# Side-chain swaps in a minibinder against a cytochrome c biogenesis protein

The target was the cytochrome c-type biogenesis protein H Ig-like domain-containing protein from Ectothiorhodospiraceae: MYRLLSALMFTALLAACGGNTASDTGVSGTVSIDPQLTERVSADDTVFIFARLPEGPPMPLAILRLQVSDLPYEFQLDDSQAMTDMTLSSADRVVVVARVSRTGQAMPSPGDLEGQSGTVSTGSQGLEIVIDRVIR

The starting design was a minibinder of 92 residues: SEEERRRTVREIEARIRRLEELLERAERLARRVDHPKVKMALLFIEFAFAGFEEEKAAGKFQDEEYLKQLLPFGISLVKKVERLLDDVEAEM

Predicted starting complex, target first:
């Protein structure tokens, strides 16, 4: 009995280390908005969070949609949000972008807000993305 | 080559036309059901159109290397949207 319990505890530790596999397939972190910009948005304004390649066509590898009222938001992007077979798991380096759209449309418009991670490795966790720019 | 670039542009434009048809299909379904897969299809198509329009206006359709990356994206996107909407209709 005690040997089985010890093996289960050791197995649980290995399962926690197995999070490396999940980390290798996606990106995660927190999106927030610069307090100086909160007066520019409404609670029901759309927020897009997406990953793209650093270079090439700007089409998302993964995308999700939420509202400003959900911020700060702990996000996870992975292949479940993929638009195509070109997925996060197929890329080594990505840029994560967060955008507030006042129109709810995907096309960026003057007055929309944006922040990004810069180029990071796929599997990155604990990203801190601040929506801190106004699109001109 | 210029001939290959023009052929690739025609293939991309065909995918755009197909996405326009799929948008109409998704909008018809959205009037009948409130389904996550219909919402996902609309999101994907909207983002694709915004991207195509922006890059075309920026002259990127003259760049053969860009087009080589774009065409597989367009092909895969059409298949993904078709599968999403087919799944919804199968549930109805």
């Amino acid at each position: 009995m005690y040997r089985l319990l010890s093996a289960l505890m050791f197995t649980a530790l290995l399962a926690a280390c197995g999070g490396n596999t999940a980390s290798d397939t996606g990106v995660s972190g927190t999106v927030s908005i610069d307090p100086q910009l909160t007066e520019r948005v409404s609670a029901d304004d759309t927020v897009f969070i997406f990953a793209r390649l650093p270079e090439g066509p700007p089409m998302p590898l993964a995308i999700l949609r939420l509202q400003v009222s959900d911020l700060p938001y702990e996000f996870q992007l992975d292949d479940s949000q993929a638009m195509t077979d070109m997925t996060l798991s197929s890329a080594d380096r990505v840029v994560v972008v967060a955008r507030v759209s006042r129109t709810g449309q995907a096309m960026p418009s003057p007055g929309d807000l944006e922040g990004q991670s810069g180029t990071v490795s796929t599997g990155s966790q604990g990203l801190e993305i601040v929506i801190d720019r106004v699109i001109r | 080559s210029e001939e290959e670039r023009r052929r690739t542009v025609r293939e991309i434009e065909a995918r755009i036309r197909r996405l326009e048809e799929l948008l109409e299909r998704a909008e018809r379904l959205a009037r009948r059901v409130d389904h996550p897969k219909v919402k996902m299809a609309l999101l994907f198509i909207e983002f694709a159109f915004a991207g195509f329009e922006e890059e075309k206006a920026a002259g990127k359709f003259q760049d053969e290397e860009y087009l080589k990356q774009l065409l597989p994206f367009g092909i895969s996107l059409v298949k993904k949207v078709e599968r999403l909407l087919d799944d919804v209709e199968a549930e109805m």

The site on the target combined strand residues F48, I63, L64 and R65 with loop stretches P57 to P60, S80 to M86 and G104 to M107. These loops offered nonpolar methionines and prolines, along with backbone groups available for hydrogen bonds. Helix 2 of the binder lay across the strands and reached all three stretches, while helix 3 met the first two.

All structures and binding effects described here were computed, not measured. Each round was built on the current lead, initially the starting design, and compared with it.

## Round 1: F44Y

The swap F44Y left the ranking essentially unchanged and was not kept. On helix 2, tyrosine lay against target I63, A82 and M83, as phenylalanine had, and added a hydrogen bond to the backbone of A82. Binder F73 meanwhile lost touch with target M83. The new bond may only have repaid the cost of taking a hydroxyl out of water.

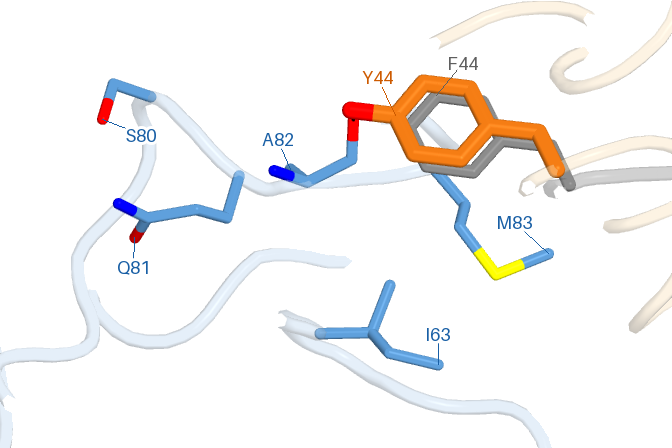
F44Y, with the old side chain in gray, the new one in orange, and target residues including I63, A82 and M83 in blue. The close-ups each come from a single predicted structure, whose polar contacts are dashed; only those that persist from model to model count as bonds in the text.

## Round 2: S76K

With S76K, the design ranked lower. Both side chains rested on target T84 and D85 from helix 3, but lysine traded serine's hydrogen bond to the D85 backbone for a salt bridge with the same residue. An exposed charge pair on a flexible side chain may have been a poor substitute.

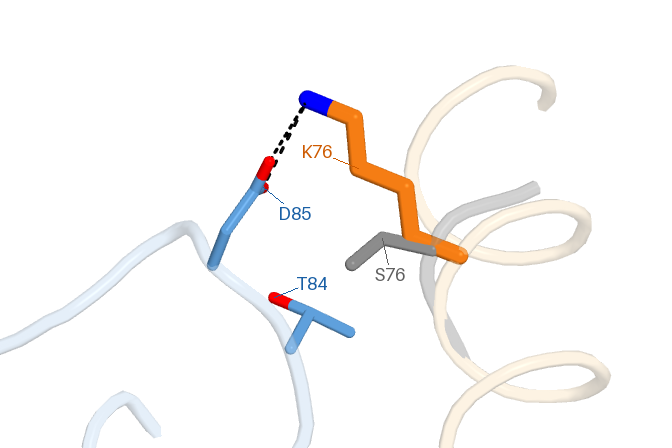
S76K beside target T84 and D85.

## Round 3: F47M and F73A

Together, F47M and F73A were predicted to be tolerated, though neither was carried forward. Binder F47 had reached from helix 2 to target F48, F50, P60, I63, M83 and A106, and methionine kept all but the aromatic partners. On helix 3, F73 had covered target M59, M83 and T84, whereas alanine only grazed M59, T84 and M86. The contacts did not explain why this thinner packing went unpenalized.

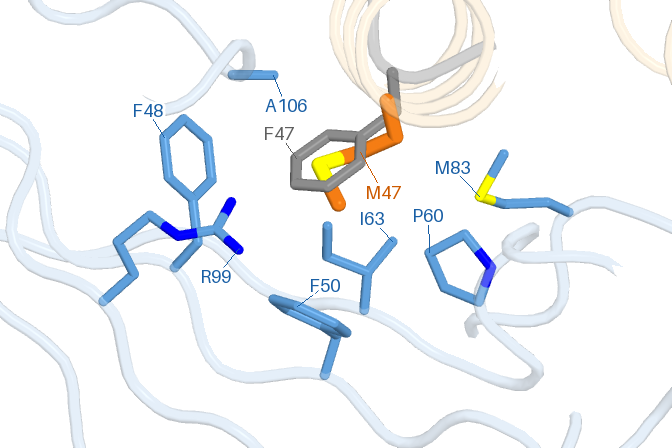
F47M among target F48, F50, P60, I63, M83 and A106.

## Round 4: F47I and E53Q

The variant carrying F47I and E53Q came out about level with the current lead, which stayed. Isoleucine reached only target I63, M83 and A106, and glutamine gave up the contact that E53 had made with target M107. Binder L43 and F44 also lost target I63. Again, the ranking did not follow the loss of packing.

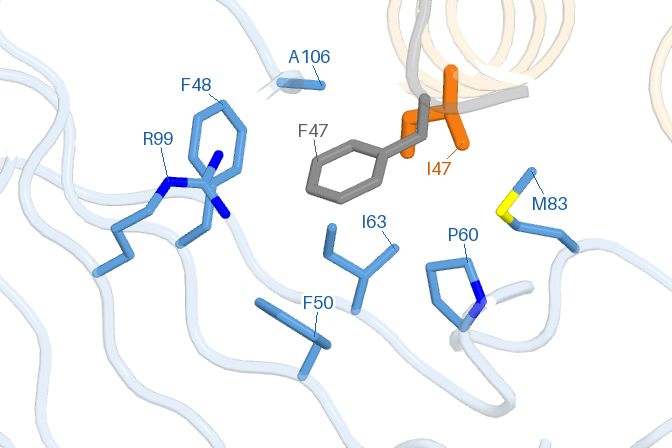
F47I with target F48, F50, P60, I63, M83 and A106.

## Round 5: L43Q and Y66L

Combining L43Q with Y66L was expected to hurt. Binder L43 had sat on the nonpolar strand residues F48 and I63 of the target, while glutamine lay against R65 instead. On helix 3, leucine failed to hold tyrosine's contact with target P57. Uncovering the strand patch was a plausible cause, although the swaps were not tested separately.

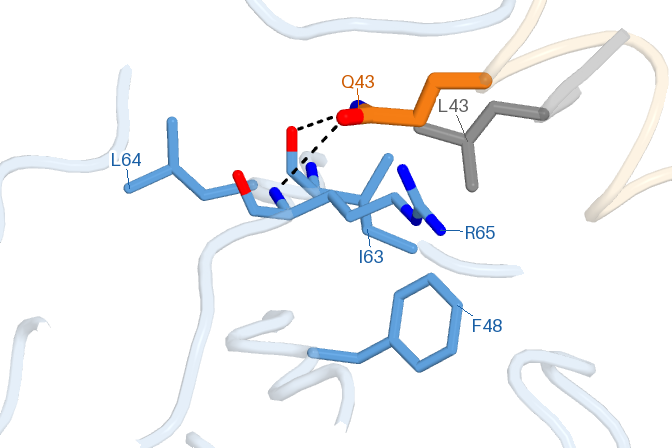
L43Q near target F48, I63, L64 and R65.

## Round 6: E46D

E46D came out far ahead in the prediction and entered the current lead. Aspartate preserved glutamate's hydrogen bond from helix 2 to the backbone of target A106 and also nestled against Q105 and A106. Elsewhere, binder K80 gained a hydrogen bond to the backbone of target A82. Being one methylene shorter probably let the acid fit this loop more closely, with less flexibility to give up.

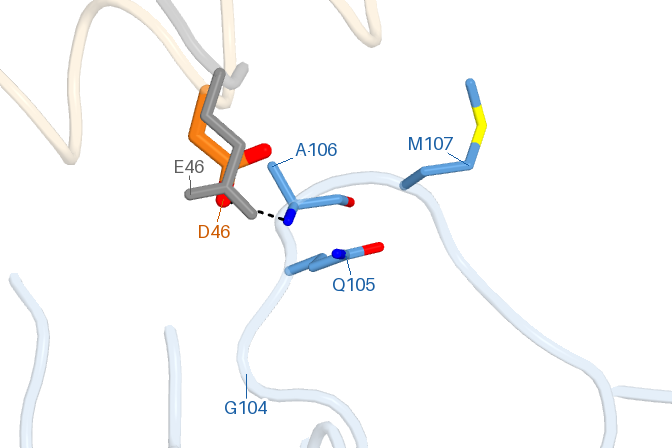
E46D beside target G104, Q105, A106 and M107.

## Round 7: L70I and S76M

The helix 3 swaps L70I and S76M made little difference to the ranking and were left behind. Isoleucine settled on target P57, which leucine had only brushed. Methionine lost serine's hydrogen bond to the target D85 backbone but lay along both T84 and D85. Added packing may have offset the missing bond.

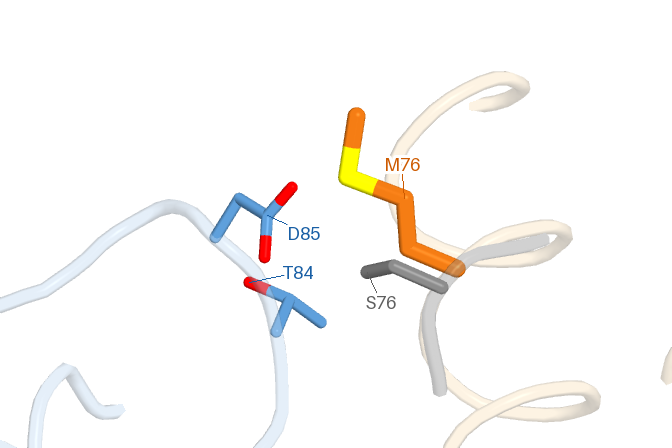
S76M next to target T84 and D85.

## Round 8: D46N and F47M

The design with D46N and F47M ranked far lower. Asparagine retained the hydrogen bond to the target A106 backbone without aspartate's close fit against Q105 and A106, and methionine fell short of target F48 and F50. The bond from binder K80 to target A82 also disappeared. This round alone could not divide the cost between the swaps.

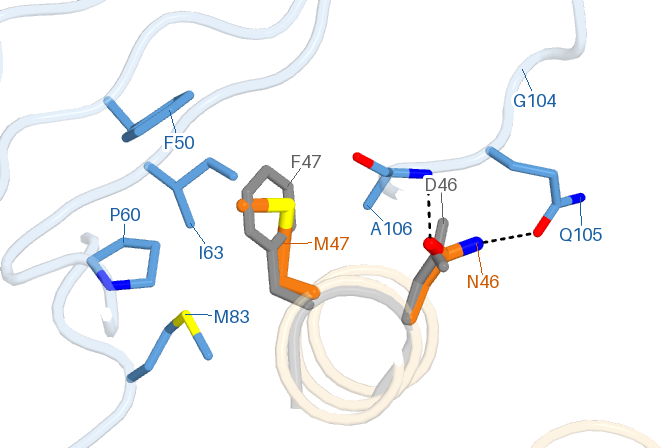
D46N and F47M with target F50, P60, I63, M83, Q105 and A106.

## Round 9: F47M

On its own, F47M was predicted to be highly damaging. Methionine kept most of the ring's partners but lost target F50, and binder K80 exchanged its hydrogen bond to target A82 for contact with M83. These changes seemed small for so large a fall. Since the same swap had been tolerated alongside E46 and A73 in round 3, its effect probably depended on the surrounding binder residues.

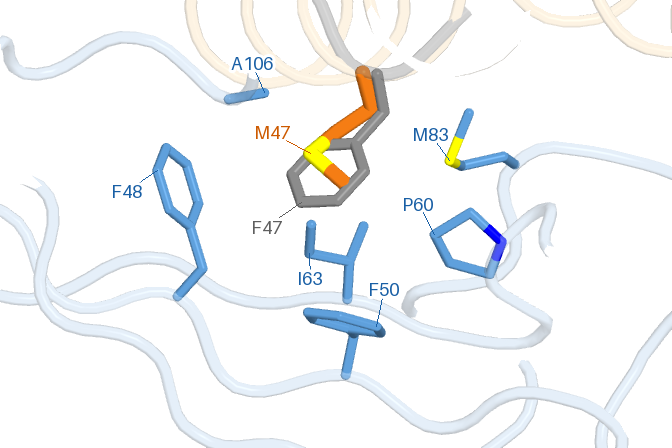
F47M set against target F48, F50, P60, I63, M83 and A106.

## Round 10: F47Y and E54R

F47Y with E54R came out behind in the prediction. Tyrosine formed a hydrogen bond to the backbone of target P58 but left F48 and F50. Arginine, further along helix 2, stayed on target M107 and bonded to the P108 backbone. Binder D46 abandoned target Q105 and A106 for a salt bridge with R65, so the new polar contacts may have come at the expense of a better arrangement.

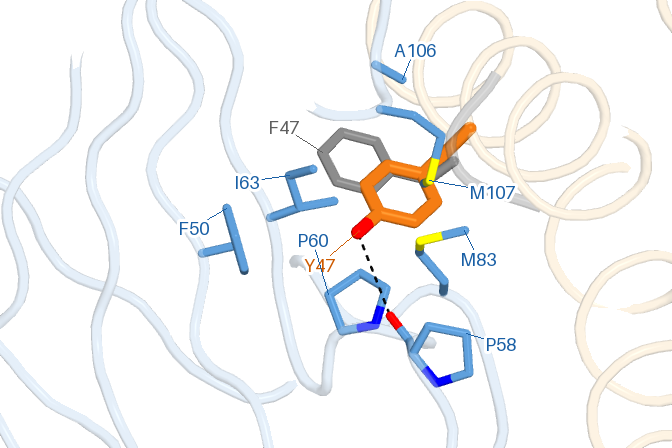
F47Y among target F50, P58, P60, I63, M83, A106 and M107.

## Round 11: A50I and F73A

Pairing A50I with F73A was expected to hurt greatly. On helix 2, isoleucine added target P108 to alanine's contacts with A106 and M107, while removing the ring at binder position 73 cost the contact with target M59. Binder D46 also lost target Q105, and binder E53 and E54 lost M107. Extra bulk may have pushed the helix off that loop, but neither swap was isolated.

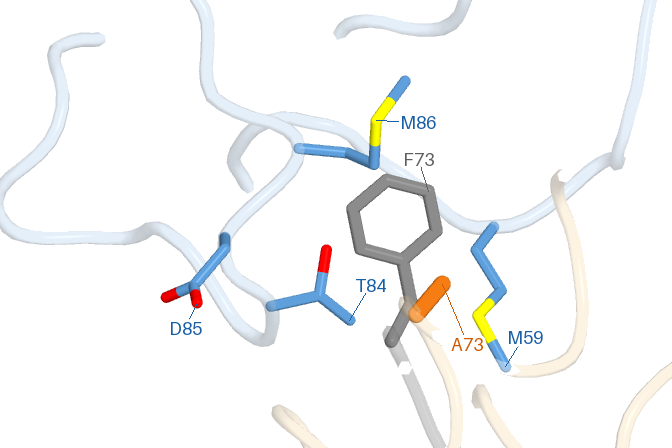
F73A beside target M59, T84, D85 and M86.

## Round 12: E54Q

E54Q was predicted to be tolerated, with no gain to carry forward. Glutamine touched target M107, as glutamate had, and extended to P108, while binder K80 lost its bond to target A82. Neither that bond nor the charge at binder position 54 appeared essential.

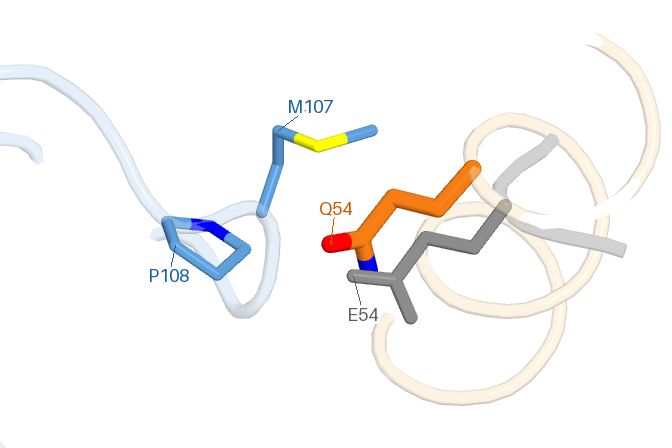
E54Q next to target M107 and P108.

## Round 13: F47M and F73N

A much lower ranking followed the swaps F47M and F73N. Methionine missed target F48 and F50, and asparagine kept target T84 and M86 but not M59. A small amide is generally a poor partner for a methionine side chain, yet F47M alone had already caused a large fall, leaving the role of F73N uncertain.

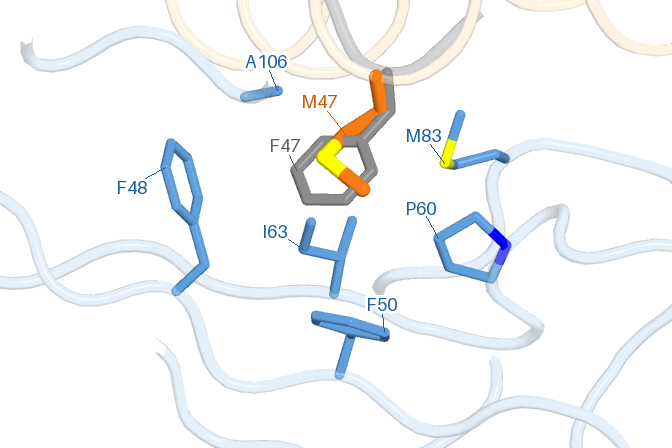
F47M surrounded by target F48, F50, P60, I63, M83 and A106.

## Round 14: D46N

The single swap D46N ranked lower than the current lead. Asparagine still touched target A106 and bonded to its backbone, and a hydrogen bond to Q105 replaced the packing there. Because the two side chains are nearly the same size, the result suggested a preference for the charged carboxylate, a stronger hydrogen bond acceptor than the amide.

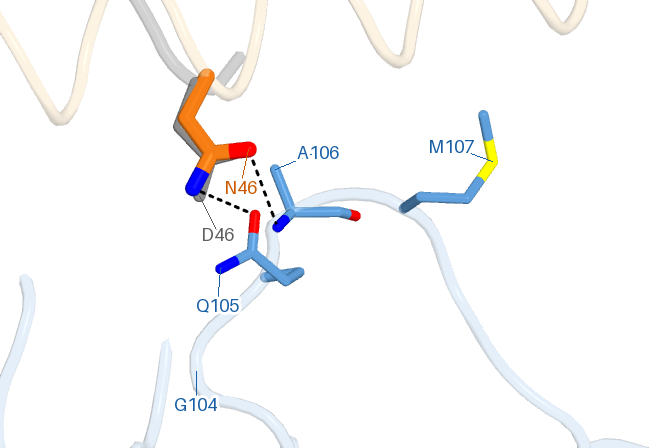
D46N with target G104, Q105, A106 and M107.

## Round 15: K39F and L77K

K39F and L77K together were predicted to be severely damaging. In the current lead, K39 on helix 2 had skimmed target R65, and L77 on helix 3 had rested on target M83. The variant could not be placed reliably on the target, so its contacts were unknown. A charge beside nonpolar M83 was one possible cause, but K39F could not be excluded.

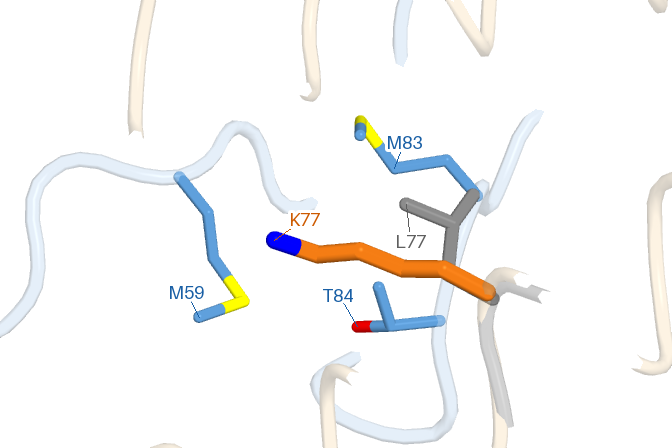
L77K, overlaid on the earlier design's pose, near target M59, M83 and T84.

## Round 16: L77F

The prediction put L77F behind the current lead. Phenylalanine kept leucine's contact with target M83 and added T84, while binder E54 lost target M107. The larger ring may have been hard to accommodate without shifting the binder, even though it touched more of the nearby loop.

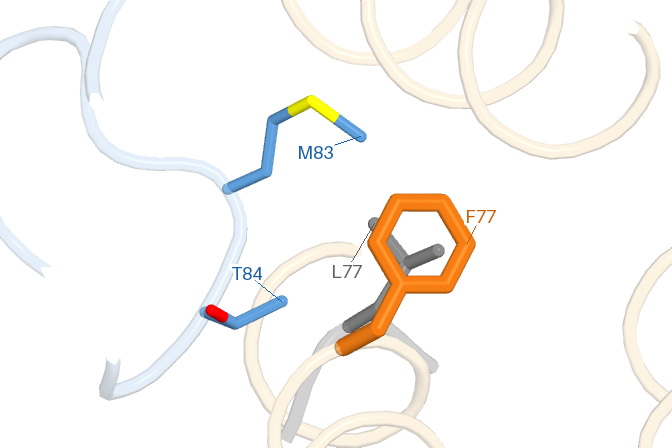
L77F beside target M83 and T84.

## Round 17: F47L and Y66F

With F47L and Y66F, the design came out far behind in the prediction. Leucine lost target F48, F50 and P60, and phenylalanine at binder position 66 no longer held target P57. Binder L43 also slipped from target I63, and binder D46 stopped packing against Q105 and A106. This wider loosening along helix 2 may have mattered more than either local loss.

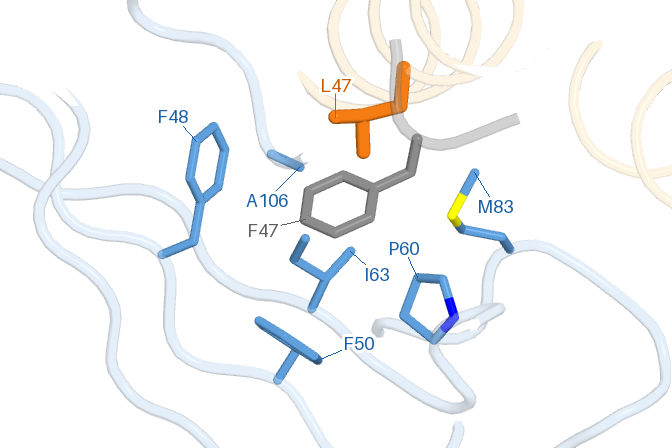
F47L among target F48, F50, P60, I63, M83 and A106.

## Round 18: F73I and L77A

F73I with L77A was predicted to be advantageous, and both swaps joined the current lead. Isoleucine kept the ring's contacts with target M59, T84 and M86 and added P57. Alanine only grazed target M83, where leucine had packed, while binder K80 gained contact with M83 and lost its bond to A82. Two smaller side chains a turn apart may have seated helix 3 better, though the credit belonged to the pair.

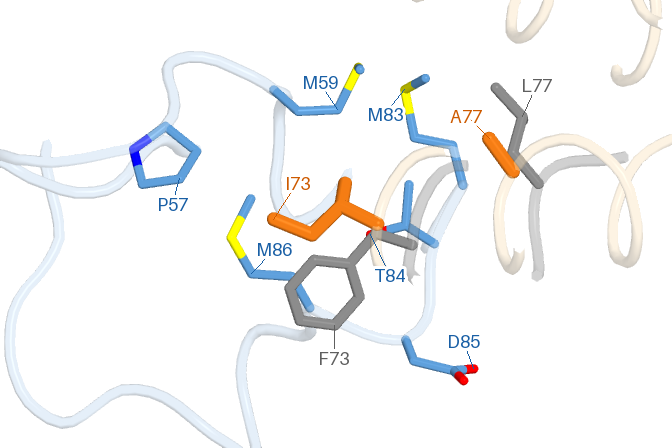
F73I and L77A with target P57, M59, M83, T84, D85 and M86.

## Round 19: F47A and Y66V

The variant with F47A and Y66V ranked higher and became the current lead. Alanine retained only target P60 and M83 from the ring's broad footprint, and valine gave up tyrosine's contacts with target G56 and P57. However, binder F52 and L70 now met target M59, and binder Q69 met P57. Less bulk may have let these neighbors settle onto the loop once helix 3 carried I73 and A77, but the separate effects remained unknown.

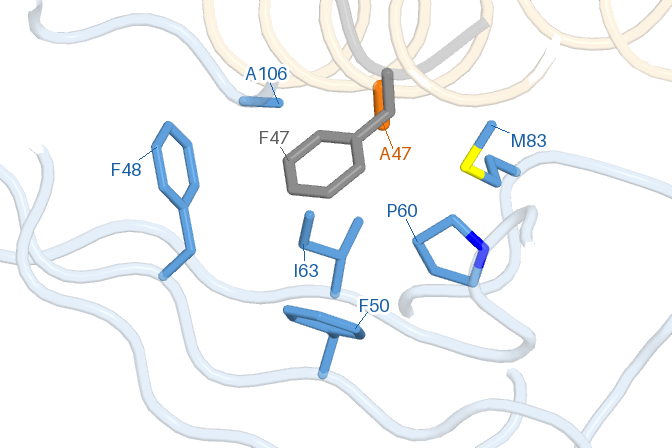
F47A near target F48, F50, P60, I63, M83 and A106.

## The final design

The best design overall carried E46D, F47A, Y66V, F73I and L77A. It ranked far higher than the start, and its interface was predicted with confidence.

Its sequence was: SEEERRRTVREIEARIRRLEELLERAERLARRVDHPKVKMALLFIDAAFAGFEEEKAAGKFQDEEVLKQLLPIGISAVKKVERLLDDVEAEM

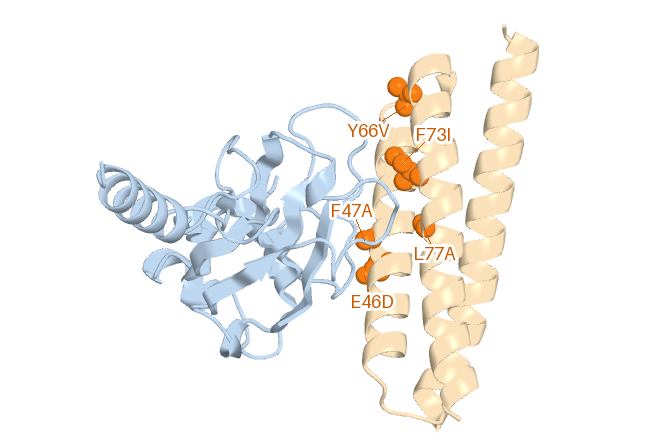
The whole final complex, with the target in pale blue, the binder in pale orange and the side chains that differ from the start as orange spheres.

## What the target wanted from a binder

The predictions most clearly favored a short acid at binder position 46, fitted against target Q105 and A106 and hydrogen bonded to the A106 backbone. Aspartate outranked both the longer glutamate and the neutral asparagine.

Around it, the favored interface was largely nonpolar. Binder L43 covered the target strands, F44 lay on target I63 and M83, and the small A50 met target A106 and M107. Binder F52, L70 and I73 gathered around target M59. On helix 3, the predictions preferred I73 paired with A77, while S76 supplied a hydrogen bond to the target D85 backbone. Binder position 44 also accepted tyrosine, and position 54 glutamine.

Binder position 47 depended on its setting. With D46, F73 and L77 in the current lead, every variant that replaced F47 ranked lower, yet alanine, together with V66, was expected to help once I73 and A77 were present.

The predictions disfavored lysine at binder position 76 and phenylalanine at 77. Paired swaps also cautioned, less firmly, against a polar residue at 43, bulk at 50 and a charge at 77. Extra hydrogen bonds or salt bridges did not reliably raise the ranking, and the predictions appeared to favor side chains sized so that both helices could lie against the target's loops together.